Q: Which surface of the target does the binder cover?

A: A mostly helical face of a hemerythrin-like domain-containing protein from Burkholderiales, with an adjoining loop. The binder, a 91-residue minibinder, lays two helices against it. All structures and changes in binding discussed here come from computation, not experiment.

Q: The target sequence is: MNKISDYLGADHARCDDLFEHLELFVNQAKWEDAETAFEKFERAMERHFGMEETVLFVAFEQATGSSAGPTSIMRMEHQHLRDIIGCLSEAVRQHDADDFFGNADTLRIMMHQHNQKEESILYLMTDRVLSDRHDEIISVMRQLGTVGVVDYLG

The starting binder, our first template, is: RSMSEEIREEMIDAAMEVLEKIYERMKKIKKKGKKGKKRRIVYLDFMSLLAMIKFLGGEEEREELYEILETDDLDEKLDKIEAFLEKYKRR

A model of the two together, with the target as the first chain:
């Protein structure tokens, strides 16, 4: 069965992998490669946030009748993550490895904690509450990711 | 049917397992004397999780968690969390 939790958990792993590749390039002082890796990482993170904020969280809030619960907390954490990602962007632009790794340590901890709460608590709730809509919601999330880039199919 | 009490209880069980892990992590950070940004980040995650559990809990859990959230002193907060976890395990 293709559950929402499986799809988004795999996407967490994809984002983590892109972050690790970015870190490797900065560690090697390969700044052109680091800039390219950062753009891929940033796009992956924004796609992930978008799938949650505009599709998953909305569907959950509608099904439970409240936007003041766990999803409000996750939306707030997304803003904190965006702030730190912005700091990484600046460090890469300036070719400042010390500033980069200082902020990367912060981001790594925050991402792990955020993803753990989603995977251990929120996604279990969404799997149960939205159990009859898994395929629909995954399809919408998948298509949303392609809208923000050049037309993939044509 | 709306989200049932059974689903809510399952989510509380999952959240309490996460809470216990983060509680142990905070104790290790405190014992090692770690300070600064990393300790603050773990503490903020702690607060975020408590807010989630408060949302999921019944009236009794909400009242107790509200008091824990309002506690400023970390040592006192950790003691209250330990007591909360022990109480939960006994029910």
């Amino acid at each position: 069965m293709n559950k929402i939790s499986d799809y988004l958990g795999a996407d967490h792993a994809r984002c983590d992998d892109l972050f690790e590749h970015l870190e490797l390039f900065v560690n090697q002082a390969k700044w052109e490669d680091a800039e390219t890796a950062f753009e891929k990482f940033e796009r992956a993170m924004e796609r992930h946030f978008g799938m949650e904020e505009t599709v998953l969280f909305v569907a959950f809030e509608q099904a439970t009748g409240s936007s003041a619960g766990p999803t409000s907390i996750m939306r707030m954490e997304h803003q904190h993550l965006r702030d730190i990602i912005g700091c990484l962007s600046e460090a890469v632009r300036q070719h400042d490895a010390d500033d980069f790794f200082g902020n990367a340590d912060t981001l790594r901890i925050m991402m792990h904690q955020h993803n753990q709460k989603e995977e251990s608590i929120l996604y279990l709730m969404t799997d149960r509450v939205l159990s009859d809509r898994h395929d629909e919601i995954i399809s919408v999330m998948r298509q949303l990711g392609t809208v923000g880039v050049v037309d993939y199919l044509g | 049917r709306s989200m049932s009490e059974e689903i809510r209880e399952e989510m509380i069980d999952a959240a309490m397992e996460v809470l216990e892990k983060i509680y142990e992590r905070m104790k290790k950070i405190k014992k090692k004397g770690k300070k600064g940004k990393k300790r603050r980040i773990v503490y903020l995650d702690f607060m975020s999780l408590l807010a989630m559990i408060k949302f999921l809990g019944g009236e009794e859990e909400r009242e107790e968690l509200y008091e824990i959230l309002e506690t400023d002193d970390l040592d006192e907060k950790l003691d209250k969390i330990e007591a909360f976890l022990e109480k939960y395990k006994r029910r």

What does p.Ser48His do to this binder?

A: Predicted affinity falls sharply. The binder's Ser48, in helix 2, donates a hydrogen bond to the target's Glu77. With histidine, no reliable complex emerges, so new contacts are unknown, but the ring may be too bulky here.

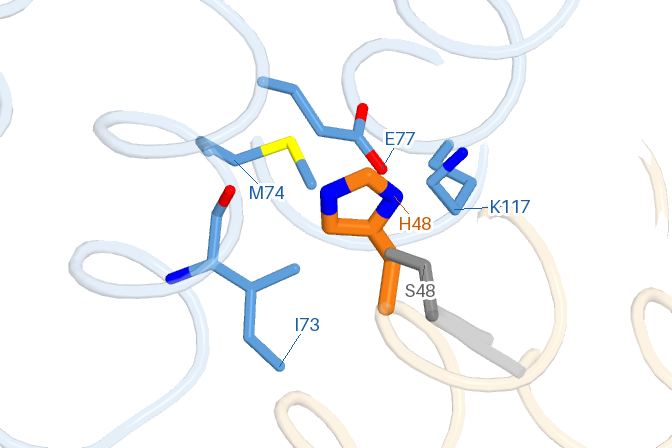
The p.Ser48His swap is overlaid on the template's pose near target Ile73, Met74, Glu77 and Lys117, with the old side chain gray, the new one orange and target residues blue. The close-ups each come from a single predicted structure, whose polar contacts are dashed; the text follows the consensus of the predictions, so the two can differ.

Q: What about p.Val42Arg, in the same helix?

A: It ranks far lower. Val42 only grazes the target's Gln113, and the arginine candidate cannot be placed with confidence. Losing so faint a contact hardly explains this; the long, charged replacement may be the difficulty.

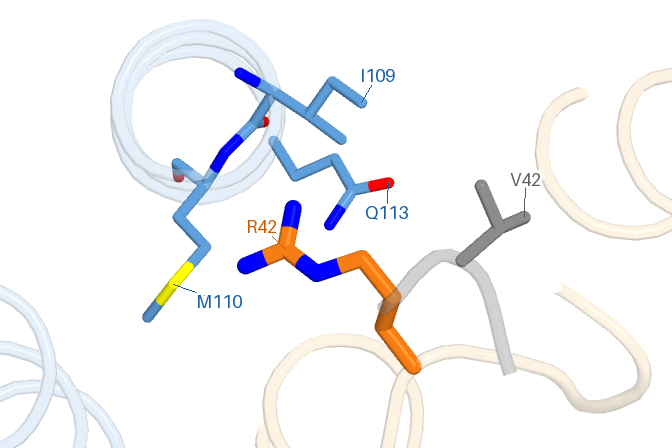
The p.Val42Arg swap is overlaid on the template's pose beside target Ile109, Met110 and Gln113.

Q: Suppose p.Asp45Tyr, p.Ser48Arg and p.Phe55Leu come together?

A: They are predicted to be very damaging, leaving the binding mode uncertain. In the template, Asp45 forms a salt bridge with the target's Lys117, Ser48 bonds to Glu77, and Phe55 rests on Gly69 and Pro70. With three helix 2 contacts altered, none can be singled out.

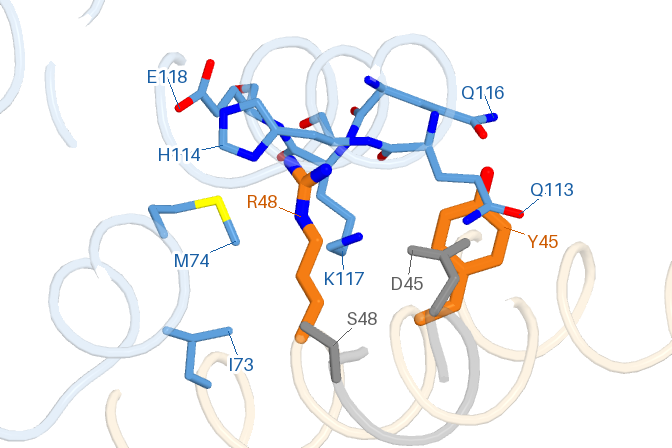
The p.Ser48Arg and p.Asp45Tyr swaps are overlaid on the template's pose near target Ile73, Met74, Gln113 and Lys117.

Q: And p.Ser48Thr alone?

A: Predicted affinity is much lower, with no dependable pose. Threonine retains a hydroxyl that could reach the target's Glu77, but adds a methyl branch and suits helices less well. Together with histidine, it suggests that this position has little spare room.

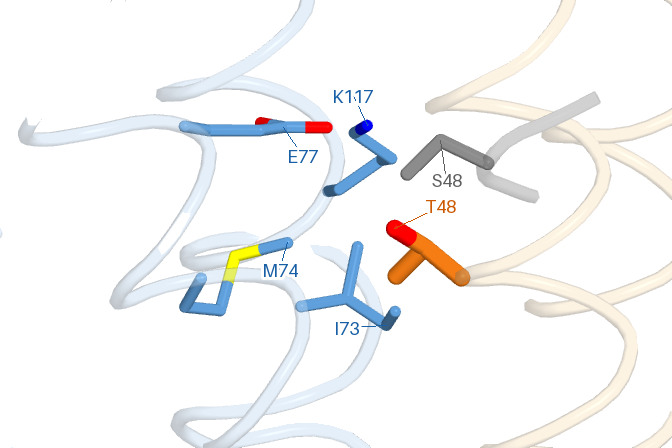
The p.Ser48Thr swap is shown with target Ile73, Met74, Glu77 and Lys117.

Q: How do p.Ile7Arg, p.Lys21His and p.Phe55Met fare together?

A: That candidate ranks far lower. In helix 1, Ile7 lies against the target's Arg128 and Lys21 skims Gln116, while Phe55 covers Gly69 and Pro70. Arginine at 7 could repel Arg128, but that is conjecture, given three swaps and no trustworthy structure.

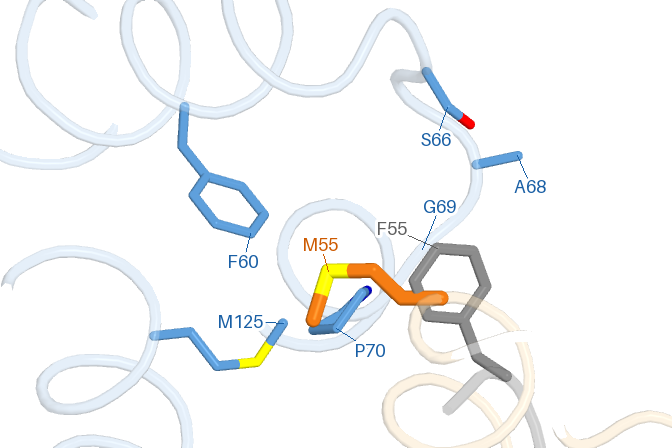
The p.Phe55Met swap is overlaid on the template's pose near target Phe60, Gly69, Pro70 and Met125.

Q: What happens with p.Lys38His?

A: Predicted affinity rises greatly. In helix 2, Lys38 leans on the target's Ile109, whereas histidine hydrogen-bonds to Asp105. The binder's Lys37 also gains a hydrogen bond to Thr106 and its Lys21 settles against Gln116, though Ala15 leaves Ile121. The shorter, stiffer side chain probably helps seat this end of the helix. This becomes the template.

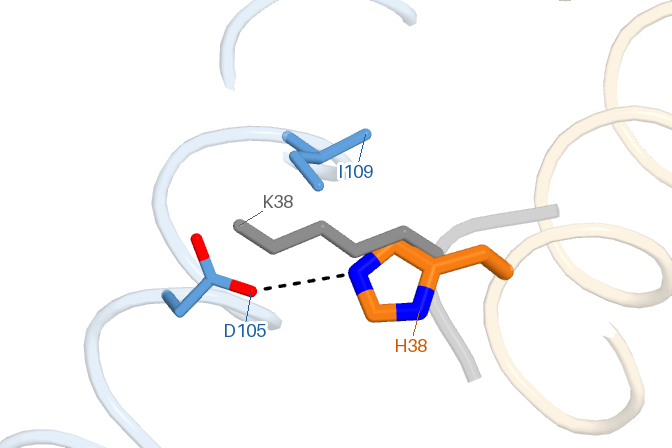
The p.Lys38His swap is shown with target Asp105 and Ile109.

Q: On that template, what does p.Leu49Ile do?

A: It ranks lower. Leu49, in helix 2, brushes the target's Lys117 and Ile121. Isoleucine presses more closely on Lys117, but the binder's Lys21 loses Gln116. Branching next to the backbone may disturb how the helices sit.

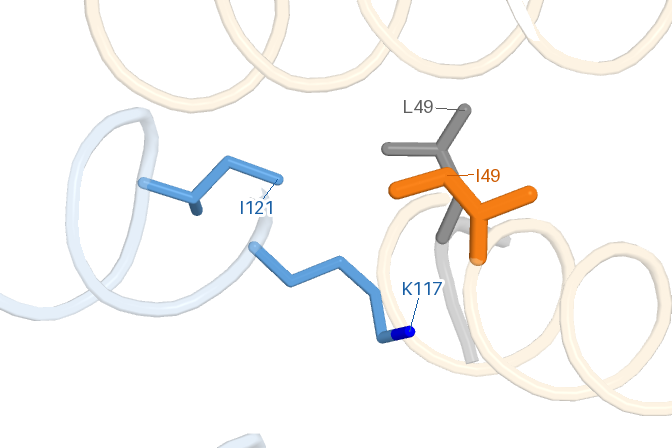
The p.Leu49Ile swap is shown with target Lys117 and Ile121.

Q: And p.Glu10Trp, in helix 1?

A: It is predicted to be severely damaging. Glu10 makes a salt bridge with the target's Arg128, which neutral, bulky tryptophan cannot reproduce. The lost charge pairing is a plausible cause, although the candidate's pose is too uncertain to inspect.

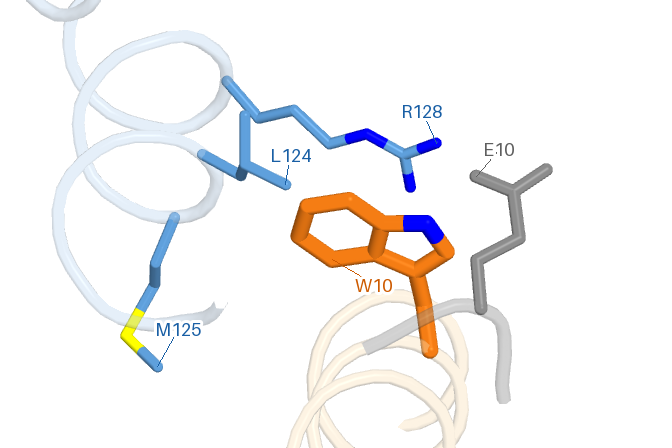
The p.Glu10Trp swap is shown with target Leu124, Met125 and Arg128.

Q: What comes of p.Ile41Thr?

A: A steep fall in predicted affinity. Both isoleucine and threonine at this helix 2 position touch the target's Met110, but the binder's Lys37 loses its bond to Thr106. A smaller, more polar side chain probably covers the greasy methionine less well.

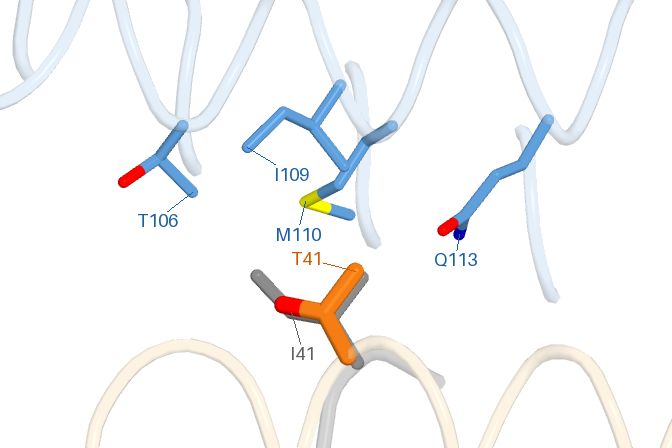
The p.Ile41Thr swap is shown with target Thr106, Ile109, Met110 and Gln113.

Q: How does p.Val18Asn compare with the template?

A: Its predicted affinity is lower. Val18, in helix 1, nestles against the target's Ile121, while asparagine hydrogen-bonds to Ser120 instead. The new bond apparently does not repay the lost hydrophobic contact.

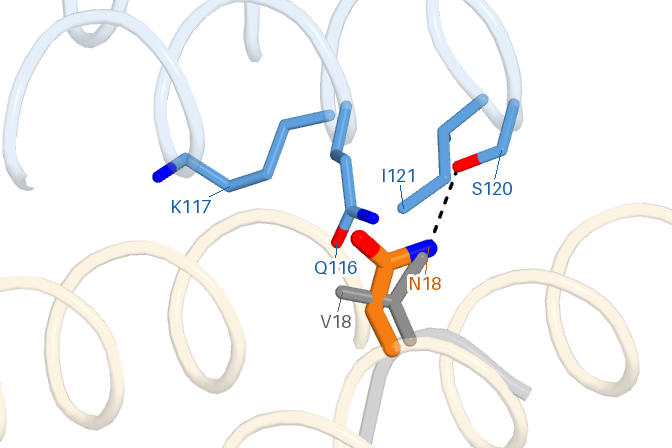
The p.Val18Asn swap is shown with target Gln116, Lys117, Ser120 and Ile121.

Q: What of p.Ala14Gln, p.Val18Leu and p.Ile41Val combined?

A: They rank far lower, and no convincing complex forms in the model. In the template, Ala14 lightly meets the target's Ser120 and Ile121, Val18 sits on Ile121, and Ile41 on Met110. Enlarging two side chains could crowd helix 1 while shrinking the third loosens helix 2, but these effects cannot be separated.

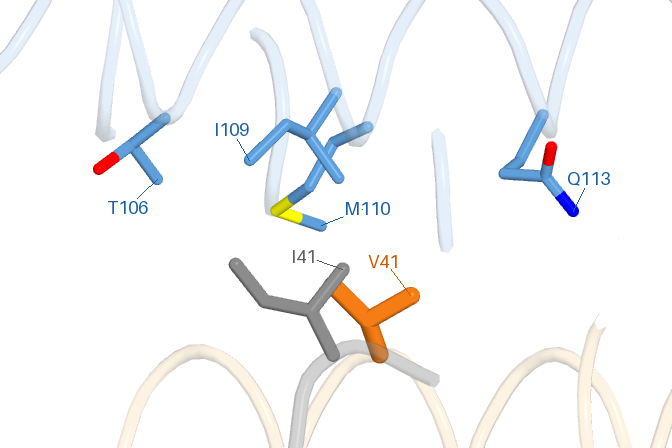
The p.Ile41Val swap is shown with target Thr106, Ile109, Met110 and Gln113.

Q: And p.Ile7Tyr with p.His38Asn and p.Ser48Lys?

A: Predicted affinity drops heavily, and the pose is unresolved. The swaps replace the residues contacting the target's Arg128, Asp105 and Glu77, respectively. Lysine at 48 would fit the pattern of crowding there, but the result isolates none of the three.

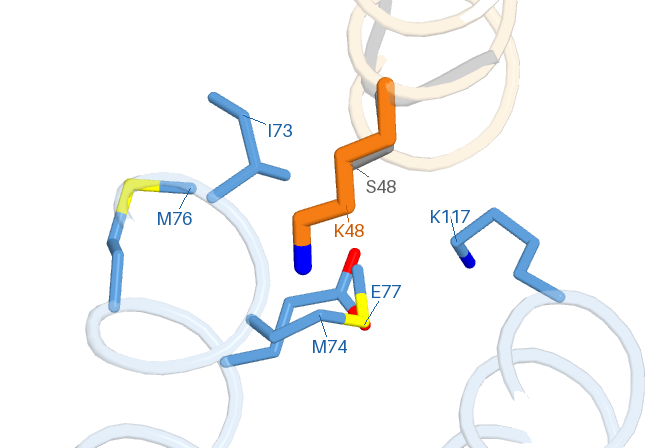
The p.Ser48Lys swap is overlaid on the template's pose near target Ile73, Met74, Glu77 and Lys117.

Q: What does p.Leu49Thr do?

A: It ranks much lower. Leucine skims the target's Lys117 and Ile121, threonine only Lys117. The binder's Ala15 regains Ile121, but Lys21 loses Gln116 and His38 loses its bond to Asp105. Threonine branches like isoleucine and is also polar, so it may unsettle the helices further.

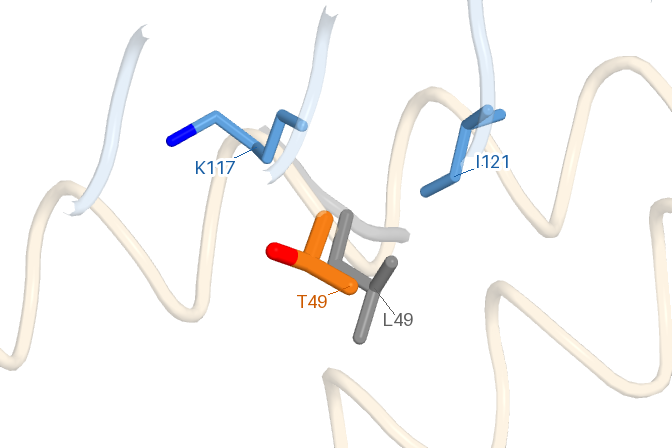
The p.Leu49Thr swap is shown with target Lys117 and Ile121.

Q: And p.Ile7Phe by itself?

A: It is predicted to be strongly advantageous. Isoleucine packs only against the target's Arg128, whereas phenylalanine reaches Met125 too. A flat aromatic ring suits both methionine and arginine, so broader packing is the likely reason. The earlier arginine and tyrosine here came with other swaps and are not clean comparisons. The template now carries Phe7 and His38.

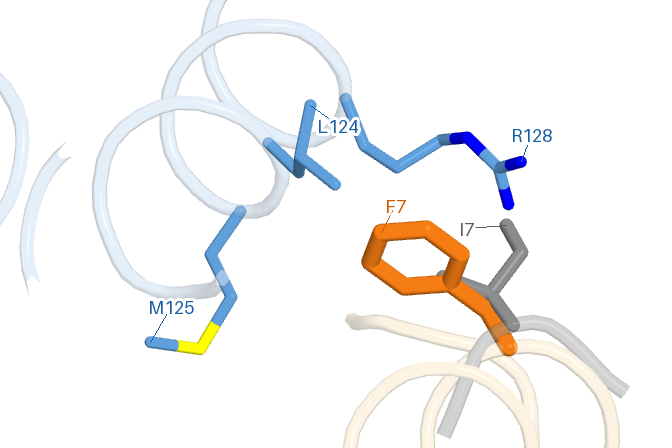
The p.Ile7Phe swap is shown with target Leu124, Met125 and Arg128.

Q: What follows from p.Leu49Met, p.Ala51Tyr and p.Phe55Leu together?

A: Predicted affinity is far lower. Met49 packs more firmly on the target's Lys117 and Ile121, and Tyr51 meets Ile73 as alanine did. Phe55 spans Phe60, Gly69, Pro70 and Met125, but leucine reaches only Gly69 and Ile73. Elsewhere the binder gains some contacts, including Glu10's salt bridge, absent from this template, and loses others, including Met3 on Val129. Reduced coverage at 55 may contribute, though no swap is isolated.

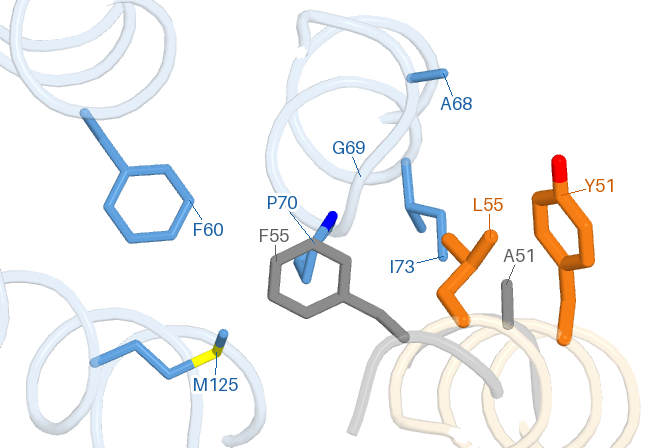
The p.Phe55Leu and p.Ala51Tyr swaps are shown with target Phe60, Gly69, Pro70, Ile73 and Met125.

Q: How about p.Arg1Ser, p.Asp45Asn and p.Phe55Trp?

A: This candidate ranks higher. At the binder's tip, Arg1 has no stable contact and serine just grazes the target's Ala63. Asn45 stays against Gln113 and trades aspartate's salt bridge with Lys117 for a hydrogen bond, removing a negative charge close to Glu77. Trp55 covers Phe60, Gly69 and Pro70, though no longer Met125.

The binder's Glu10 pairs with Arg128 again, Lys37 bonds to the backbone of Gly102, and Ser48 bonds to Lys117, while Arg25 leaves Gln113. Relieved repulsion and a broader ring are both plausible contributors, but the credit belongs to the set. All three swaps enter the template.

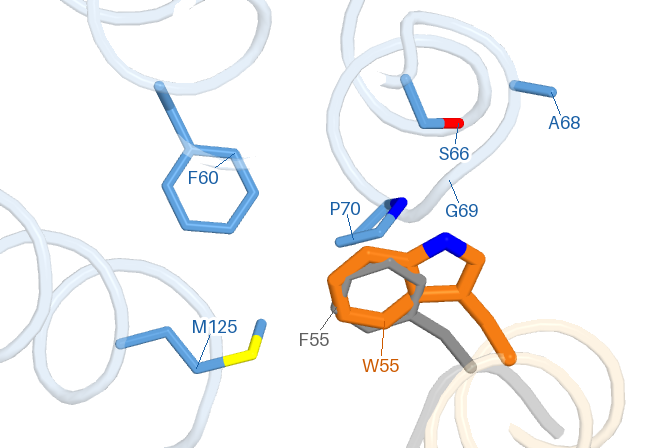
The p.Phe55Trp swap is shown with target Phe60, Gly69, Pro70 and Met125.

Q: What does p.Ala51Gly do?

A: It is predicted to be tolerated, ranking about level. Alanine and glycine both make only glancing contact with the target's Ile73, and the binder's Trp55 picks up Thr64. The methyl group seems to add little, and the template keeps alanine.

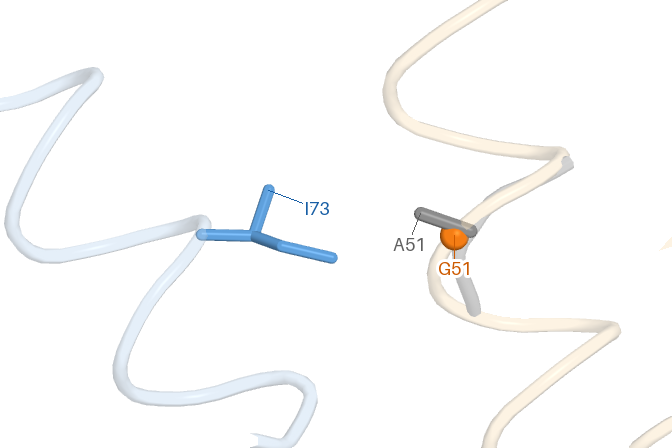
The p.Ala51Gly swap is shown with target Ile73.

Q: Which design comes out best overall?

A: The template carrying p.Arg1Ser, p.Ile7Phe, p.Lys38His, p.Asp45Asn and p.Phe55Trp. Its predicted affinity is far higher than the starting binder's, and its interface is modelled with confidence.

Its sequence is: SSMSEEFREEMIDAAMEVLEKIYERMKKIKKKGKKGKHRRIVYLNFMSLLAMIKWLGGEEEREELYEILETDDLDEKLDKIEAFLEKYKRR

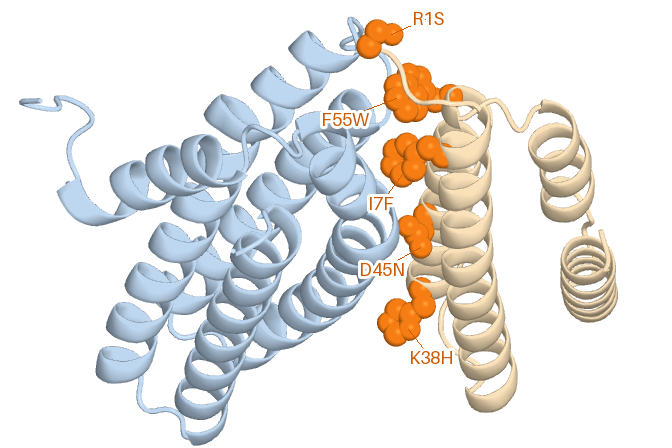
The whole final complex shows the target in pale blue and the binder in pale orange, with side chains that differ from the start as orange spheres.

Q: So what does this target want from a binder?

A: The predictions favor hydrophobic coverage bordered by well-placed polar groups. Along the binder's helix 1, that means phenylalanine at 7 against the target's Met125 and Arg128, glutamate at 10 to pair with Arg128, and nonpolar valine at 18 on Ile121. Met3 and Met11 add packing around Met125, though neither is varied.

Along helix 2, they favor histidine at 38 for the target's Asp105, isoleucine at 41 over Thr106, Ile109 and Met110, a small serine at 48 bonding to Glu77 and Lys117, and leucine at 49. Lys37 and Met52, also unvaried, supply hydrogen bonds and broad packing, respectively. Neutral asparagine at 45 and a large aromatic at 55 over Phe60, Gly69 and Pro70 look suitable, though that evidence comes from combined swaps.

The predictions disfavor anything larger than serine at 48, polar replacements at 18 and 41, branching next to the backbone at 49, arginine at 42, and tryptophan in place of the charge at 10.